A binder for the nitroimidazole reductase NimA, of the pyridoxamine 5'-phosphate oxidase superfamily, had to deal with two kinds of chemistry at this site. Leucines and tyrosines offered a greasy surface to bury, while nearby lysines and aspartates carried charges that are costly to strip of water without supplying a partner.

The target sequence was: MQQVSYLRRRCTDQGKIETFLLQARTGVIGMVSDNLPYAVPVNYLWHDGSFYFHGMGSGRKESILSRQPSVCITVYKEHGTVTDPVPCHADTSYMSVMIFGKAEKVTVADEGAAVLQKLLEKYLPKYYSHPLTGTLIEKYRSALDDNAVSIYRVTPQEMTAKENAAEPESLFRTEMRPDNPV

The starting design, a 72-residue minibinder with three helices, was: GLSMQEMQPIAMKMVDEFAKENKVSQELYEEMRVLVGLLVFFLASDDDDGGITEEELRERVLRFLQKLKAQS

Predicted complex (target, then binder):
């Protein structure tokens, strides 16, 4: 591991990292296909220490992952610009997590159903009046032309986090000026 | 491509029309609403190749409904 300026912004607070991954909504999945990079944003579920996402069973993402499953996932949230009277001290407030691992298809029906249910709850809270059953998920998968819902799991082989936290008062707002910081 | 907010009303209208035209049971109709909701959510989440057009959405939803009916 390189030990450079990263240590000053390194986040090792597992509770904070967990909360961030639970609350963020989009991850960018980096892949490699024949030495060419491919990166796409996905809606995801952070659950039981793993990153889960859904594919439609046929597509460029699925084609790549079936042959080269190694991924780098980035979850990033910018909080704003940190103000400072000295311009070279202005900075960006953010939280960023990188997850390295292999994308594996979920083959256990109960795991797949639980993940799909939790994905629905995360992105469409209270939209459906009844929880999904394993039977209903099986009907869903069987009705797809591409022979199933593809749920992928990435269990972190390595995970790093960086942050630059700031007090809300120090974040730039439109009316703010250097000699009148609020 | 269409967003989830654009896809959902189109797809749900298709479920209502399909269920009425095919006289599906209340139980199957309720299942179709839930399952098409899942389909739309995942179609909107899969931004591969620039997303999906309204014509592609309608074709996929119709085929999906036909398969659900055939399984019932």
């Amino acid at each position: 591991m390189q030990q450079v300026s990263y240590l000053r912004r390194r986040c090792t607070d597992q509770g904070k990292i967990e909360t961030f991954l639970l609350q963020a909504r989009t991850g960018v999945i980096g892949m490699v296909s024949d030495n060419l990079p491919y990166a796409v944003p996905v809606n995801y579920l952070w659950h039981d220490g793993s990153f889960y996402f859904h594919g439609m069973g046929s597509g460029r993402k699925e084609s790549i992952l079936s042959r080269q499953p190694s991924v780098c996932i980035t979850v990033y949230k910018e909080h704003g610009t940190v103000t400072d009277p000295v311009p070279c001290h202005a900075d960006t407030s953010y939280m960023s997590v990188m997850i390295f691992g292999k994308a594996e298809k979920v083959t256990v029906a109960d795991e797949g159903a639980a993940v799909l249910q939790k994905l629905l709850e995360k992105y469409l809270p209270k939209y459906y009046s009844h929880p999904l059953t394993g039977t209903l998920i099986e009907k869903y998968r069987s009705a797809l032309d591409d022979n199933a819902v593809s749920i992928y799991r990435v269990t972190p082989q390595e995970m790093t986090a960086k942050e630059n936290a700031a007090e809300p008062e120090s974040l730039f707002r439109t009316e703010m000026r250097p000699d009148n910081p609020v | 491509g269409l967003s989830m907010q654009e896809m959902q009303p189109i797809a749900m209208k298709m479920v209502d029309e399909f269920a009425k035209e095919n006289k599906v049971s209340q139980e199957l109709y309720e299942e179709m609403r839930v399952l098409v909701g899942l389909l739309v959510f995942f179609l909107a989440s899969d931004d591969d190749d620039g997303g999906i057009t309204e014509e592609e959405l309608r074709e996929r939803v119709l085929r999906f409904l036909q398969k659900l009916k055939a399984q019932s």

Binder helix 2 laid L35, L38, F41 and F42 against the target, with further contacts from helices 1 and 3 and the acidic loop after helix 2. All structures and outcomes here came from computed models and comparisons between them, not from measurement. Each step mutated the running best, initially the starting design.

The first step made F64L in binder helix 3, where the phenylalanine rested against target Y140, A143 and L144. Given this mutation, the variant was expected to fall short of the running best in binding. The leucine reached only A143 of those residues, the pose shifted, and binder L38 and F42 lost target Y140. The larger ring probably helped seat both helices.

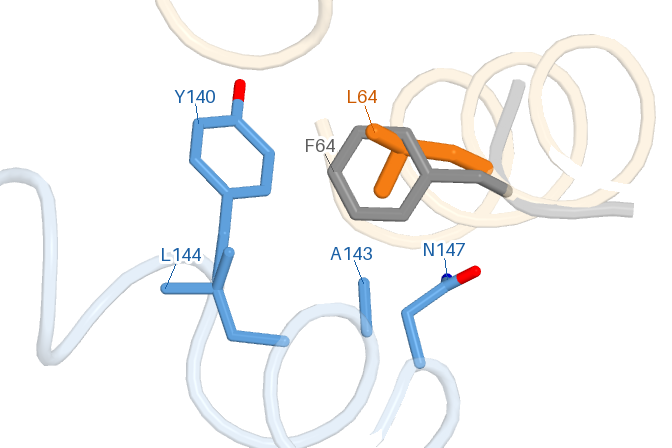
Binder F64L near target Y140, A143 and L144, with the old side chain gray, the new one orange and target residues blue. Each close-up shows one of several predicted models, with close polar atoms joined by dashes; the text counts only contacts that most of the models share.

Next came L39D in binder helix 2, replacing a leucine that only grazed target M56, Y140 and L144. Afterward, the binder was predicted to hold the target more loosely than the running best did. The aspartate hydrogen-bonded to target Y140 and the backbone of A143, but these bonds may not have repaid the cost of partly burying a charge. The starting design stayed.

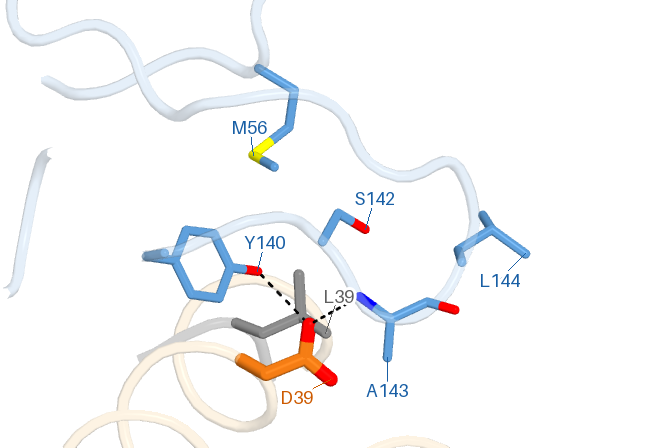
Binder L39D among target M56, Y140, A143 and L144.

The third step was F41M+D48E. Binder F41 lay against target Y123 and L124, while D48, in the loop, hydrogen-bonded to target Y38 and the backbone of R60 and K61, close to the like charge of E62. The variant showed improved predicted binding and became the running best. In a shifted pose, M41 met target L119 and L120, and E48 kept only the bond to Y38. Neither it nor binder D46 now sat near target E62. A more flexible hydrophobic side chain or reduced repulsion could have helped, but neither mutation was tried alone.

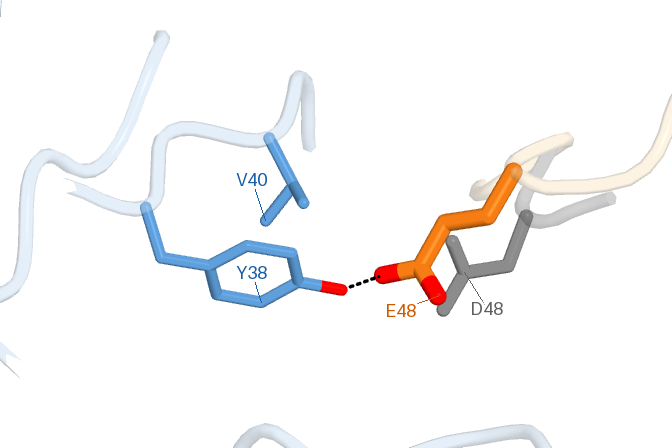
Binder D48E near target Y38 and V40, with the old binder laid onto the new pose.

On that background, F42Y added a hydroxyl to a helix 2 ring that touched target H54, G55, L116 and V149. The variant was computed to be a better binder than the running best and was carried forward. The tyrosine lay against target H54, M56 and L144 and hydrogen-bonded to D146, while binder L38 gained packing and a backbone hydrogen bond with target Y140. This pocket apparently suited a ring with a polar tip.

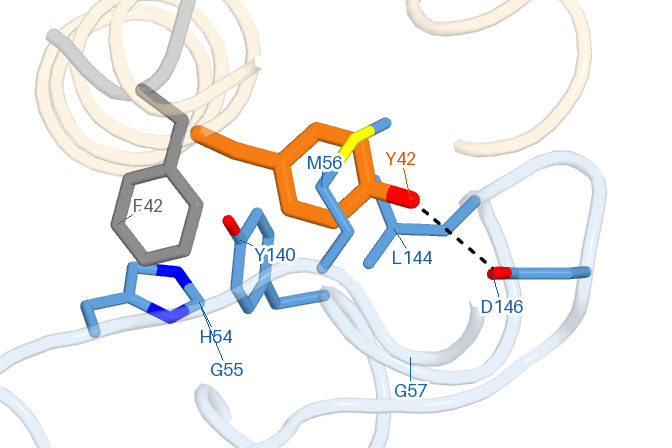
Binder F42Y among target H54, M56, L144 and D146.

M4V+D47Q changed a helix 1 methionine that covered target Y123 and L124, and a loop aspartate that touched target V40 and formed a salt bridge with K61. Given both mutations, the variant was expected to bind far less well than the running best. V4 retained only target L124, and Q47 moved against target P41, with no salt bridge. Either the shorter hydrophobic reach or the missing charge could have been responsible.

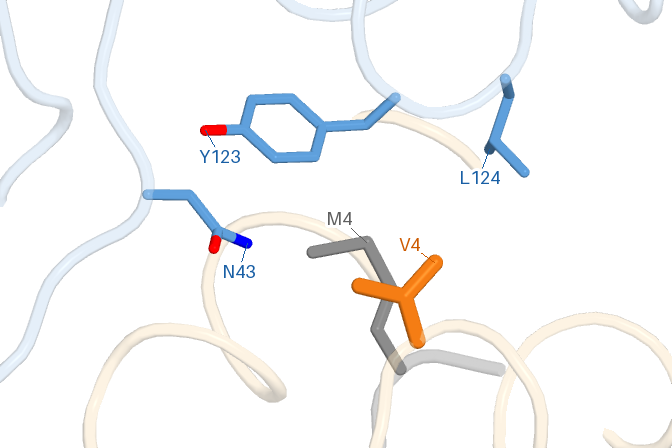
Binder M4V beside target N43, Y123 and L124.

The sixth step, E31N+Y42F, altered both ends of the contact along helix 2. Binder E31 touched target L136 and paired with K139, and Y42 bonded to target D146. After these mutations, the modelled hold on the target was far looser than that of the running best. N31 kept L136 and hydrogen-bonded to target H130 but lost the salt bridge, while F42 returned to roughly its earlier contacts. The fourth step suggested that removing the hydroxyl contributed, though the share due to E31N remained unknown.

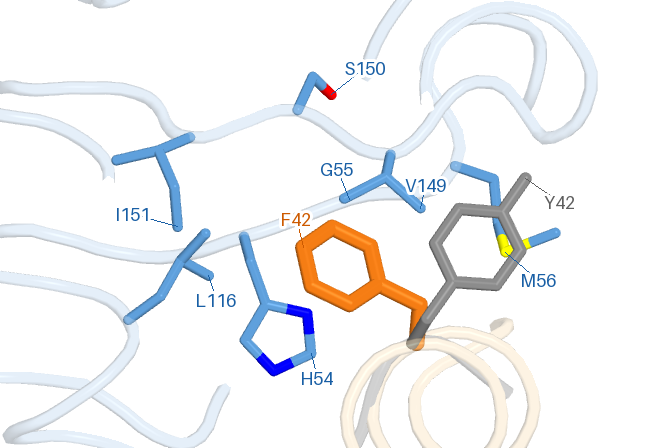
Binder Y42F among target H54, G55, L116 and V149.

Q8L+Y42L put leucines in place of a helix 1 glutamine lying on target L124 and Y127 and the tyrosine between target H54, M56 and L144. The variant showed reduced predicted binding relative to the running best. L8 merely brushed L124, and L42 kept H54 and M56 but reached neither L144 nor D146 of the target. Added hydrophobicity seemingly could not substitute for fit, although the two effects were not separated.

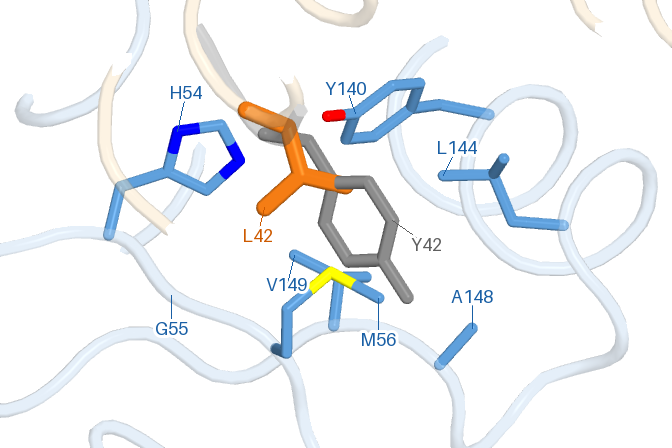
Binder Y42L among target H54, G55, M56 and V149.

L38F+D47F introduced two aromatic rings. Binder L38, midway along helix 2, nestled among target L116, L120, L132 and Y140, and D47 paired with target K61. The variant was predicted to be a far worse binder than the running best. F38 lost L116 while keeping its other neighbors, and F47 exchanged the salt bridge for contact with target P41. A flat ring may have fitted the leucine's hollow poorly, but the loop change could equally explain the drop.

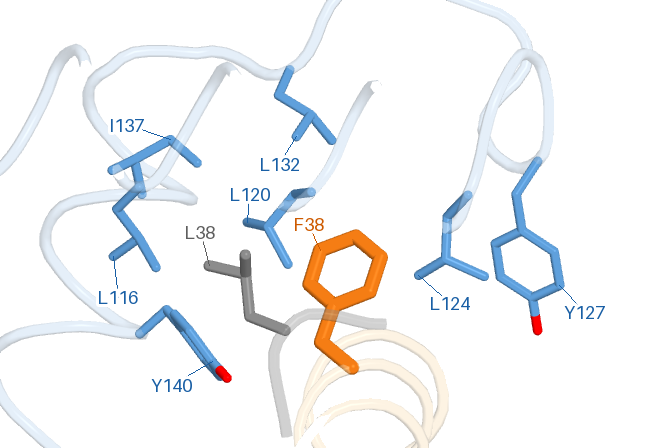
Binder L38F among target L116, L120, L132 and Y140.

The ninth step, M4D+E30D, replaced the binder methionine on target Y123 and L124 and a helix 2 glutamate against target H130. With these aspartates, the variant was expected to fall short of the running best in binding. D30 added a hydrogen bond to H130, whereas D4 made only glancing contact with target N43 and Y123. Lost hydrophobic cover at position 4 was a plausible cause, though not an isolated one.

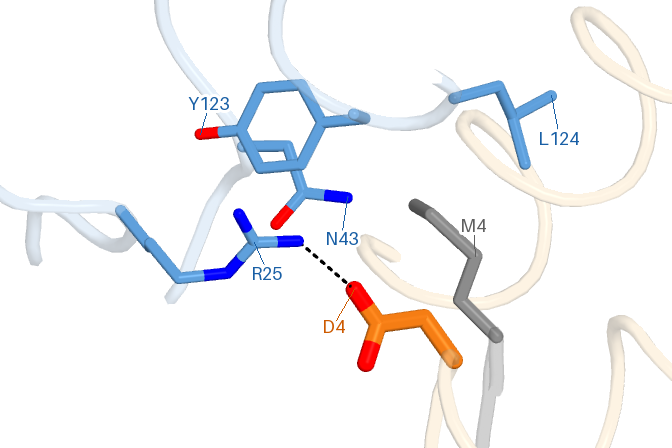
Binder M4D near target N43, Y123 and L124.

E30Q then removed the charge from the same binder glutamate beside target H130. After this mutation, the binder was predicted to hold on about as tightly as the running best, which was retained. The glutamine scarcely reached H130 and no other contacts changed, suggesting that this contact contributed little.

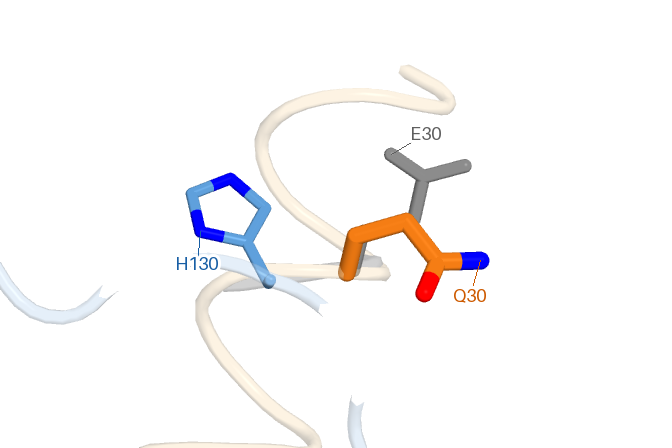
Binder E30Q beside target H130.

L35W+D46V enlarged a helix 2 leucine set against target L136 and Y140 and replaced a loop aspartate touching target M56. The variant showed greatly reduced predicted binding compared with the running best. It could not be placed reliably on the target, so there were no trustworthy new contacts to explain the result. Crowding by tryptophan or distortion of the loop by valine were only possibilities.

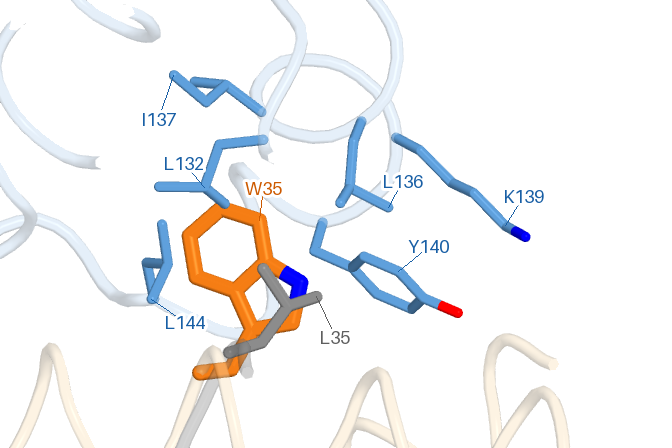
Binder L35W with target L132, L136 and Y140.

In E31Y+L68P, the binder glutamate paired with target K139 was mutated along with a helix 3 leucine resting on target K139 and A143. The variant was computed to be a far worse binder than the running best. Again, no dependable arrangement of the complex emerged. On general grounds, tyrosine cannot preserve the charge pair, and proline lacks the backbone hydrogen that a helix needs, so either might have done harm.

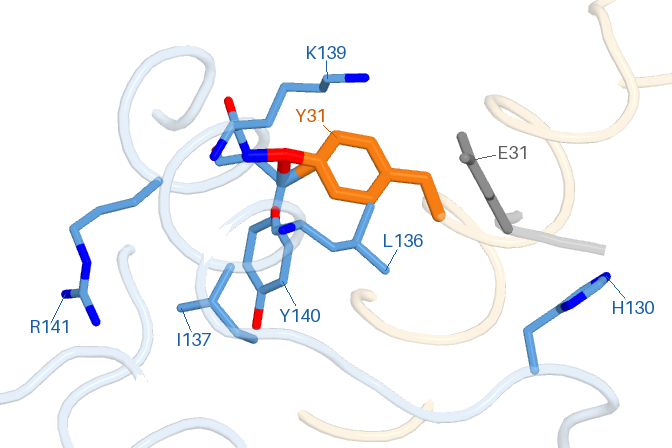
Binder E31Y with target H130, L136 and K139.

The thirteenth step, M12V, shortened a helix 1 side chain that leaned on target Y127. Given this mutation, binding was expected to be weaker than in the running best. The valine still touched Y127, but binder M41 lost target L124, and binder R60 lost its salt bridge to target D145. The local contact did not explain the outcome; perhaps valine, which suits helices less well, disturbed the binder's own packing.

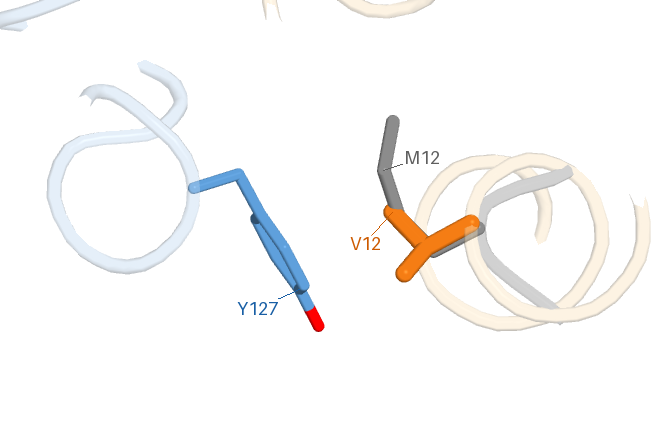
Binder M12V beside target Y127.

Y42H tried a smaller polar ring in place of the binder tyrosine that touched target H54, M56 and L144 and bonded to D146. Afterward, the predicted grip was far looser than that of the running best. Histidine contacted target H54, M56 and V149 but missed L144 and D146. Being aromatic and able to hydrogen-bond was apparently insufficient without tyrosine's length.

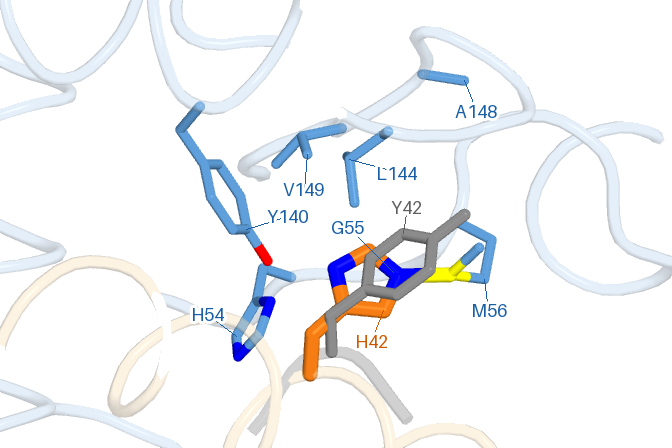
Binder Y42H among target H54, M56, L144 and V149.

D47S+R63K involved two salt bridges, from binder D47 to target K61 and from binder R63, in helix 3, to target D145. The variant showed weaker modelled binding than the running best. K63 preserved the bridge to D145, while S47 hardly met K61. That pointed toward the loop mutation without proving it, particularly as binder L35 also lost target Y140.

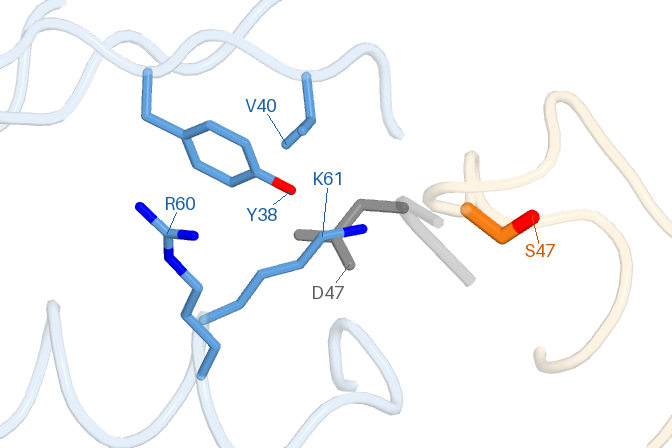
Binder D47S near target Y38, V40 and K61.

D47E kept the charge but lengthened the loop residue that touched target V40 and paired with K61. The variant was predicted to be a worse binder than the running best. The glutamate lost V40 and only skimmed K61, forming no salt bridge. This single mutation suggested that the placement of the carboxylate mattered, down to one methylene group.

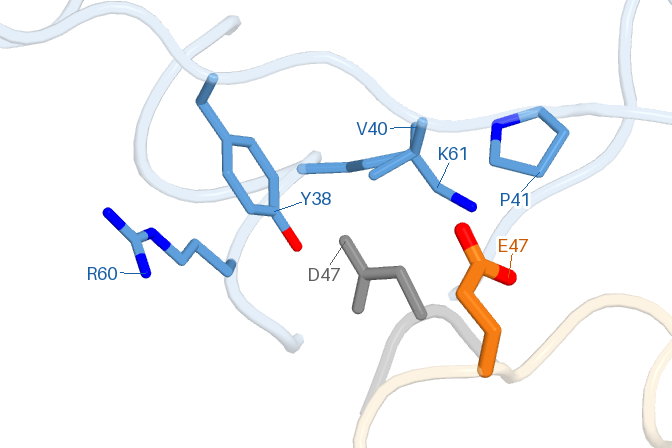
Binder D47E near target V40, P41 and K61.

Y42S kept a hydroxyl but removed the binder ring lodged among target H54, M56 and L144. Given this mutation, the variant was expected to fall far short of the running best in binding. Serine hydrogen-bonded to target H54 and Y140 and still touched M56, but lost L144 and D146, and binder M4 came away from target Y123 and L124. The new bonds probably could not compensate for the missing bulk and reach.

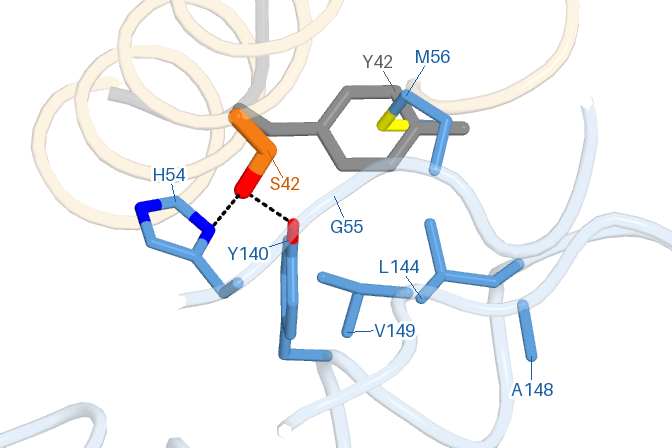
Binder Y42S among target H54, M56, Y140 and L144.

The best design overall was therefore F41M+F42Y+D48E, from the fourth step. It had a confidently modelled interface and was predicted to bind far better than the starting design.

Its sequence was: GLSMQEMQPIAMKMVDEFAKENKVSQELYEEMRVLVGLLVMYLASDDEDGGITEEELRERVLRFLQKLKAQS

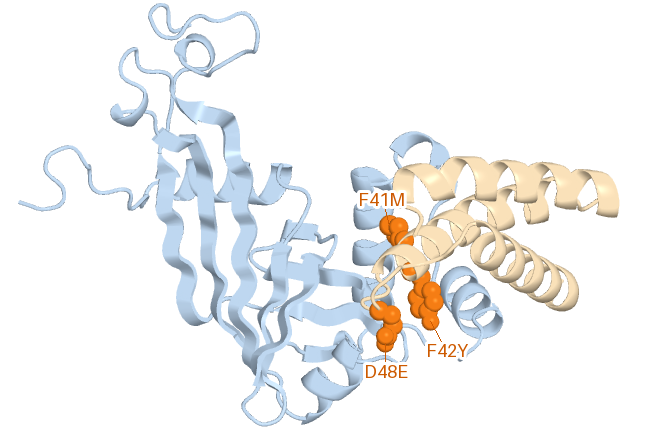
The whole final complex, with the target pale blue, the binder pale orange and the side chains of F41M, F42Y and D48E as orange spheres.

Taken together, the predictions favored an interface built on binder helix 2, with aliphatic or flexible hydrophobic side chains at L35, L38 and M41 covering the target's leucines and Y140. The clearest preference was for tyrosine at binder position 42, the only residue tried there that both packed against target L144 and bonded to D146. On the flanking helices, the predictions favored the large ring of F64 over leucine and M12 over valine. In the loop, they favored the short aspartate of D47 facing target K61. Support for binder M4, M41, E48, the exact sizes of L35 and L38, and the pairing of E31 with target K139 was less direct, since it came from combined mutations. Binder position 30 tolerated glutamine.

The predictions disfavored aspartate at binder position 39, smaller residues at 42, and a longer acid at 47. Bulky rings at 35 or 38 and proline in helix 3 appeared only in pairs that fared very poorly. Across these models, a new hydrogen bond accompanied a gain when its side chain also filled the surrounding hydrophobic space, and was not enough on its own.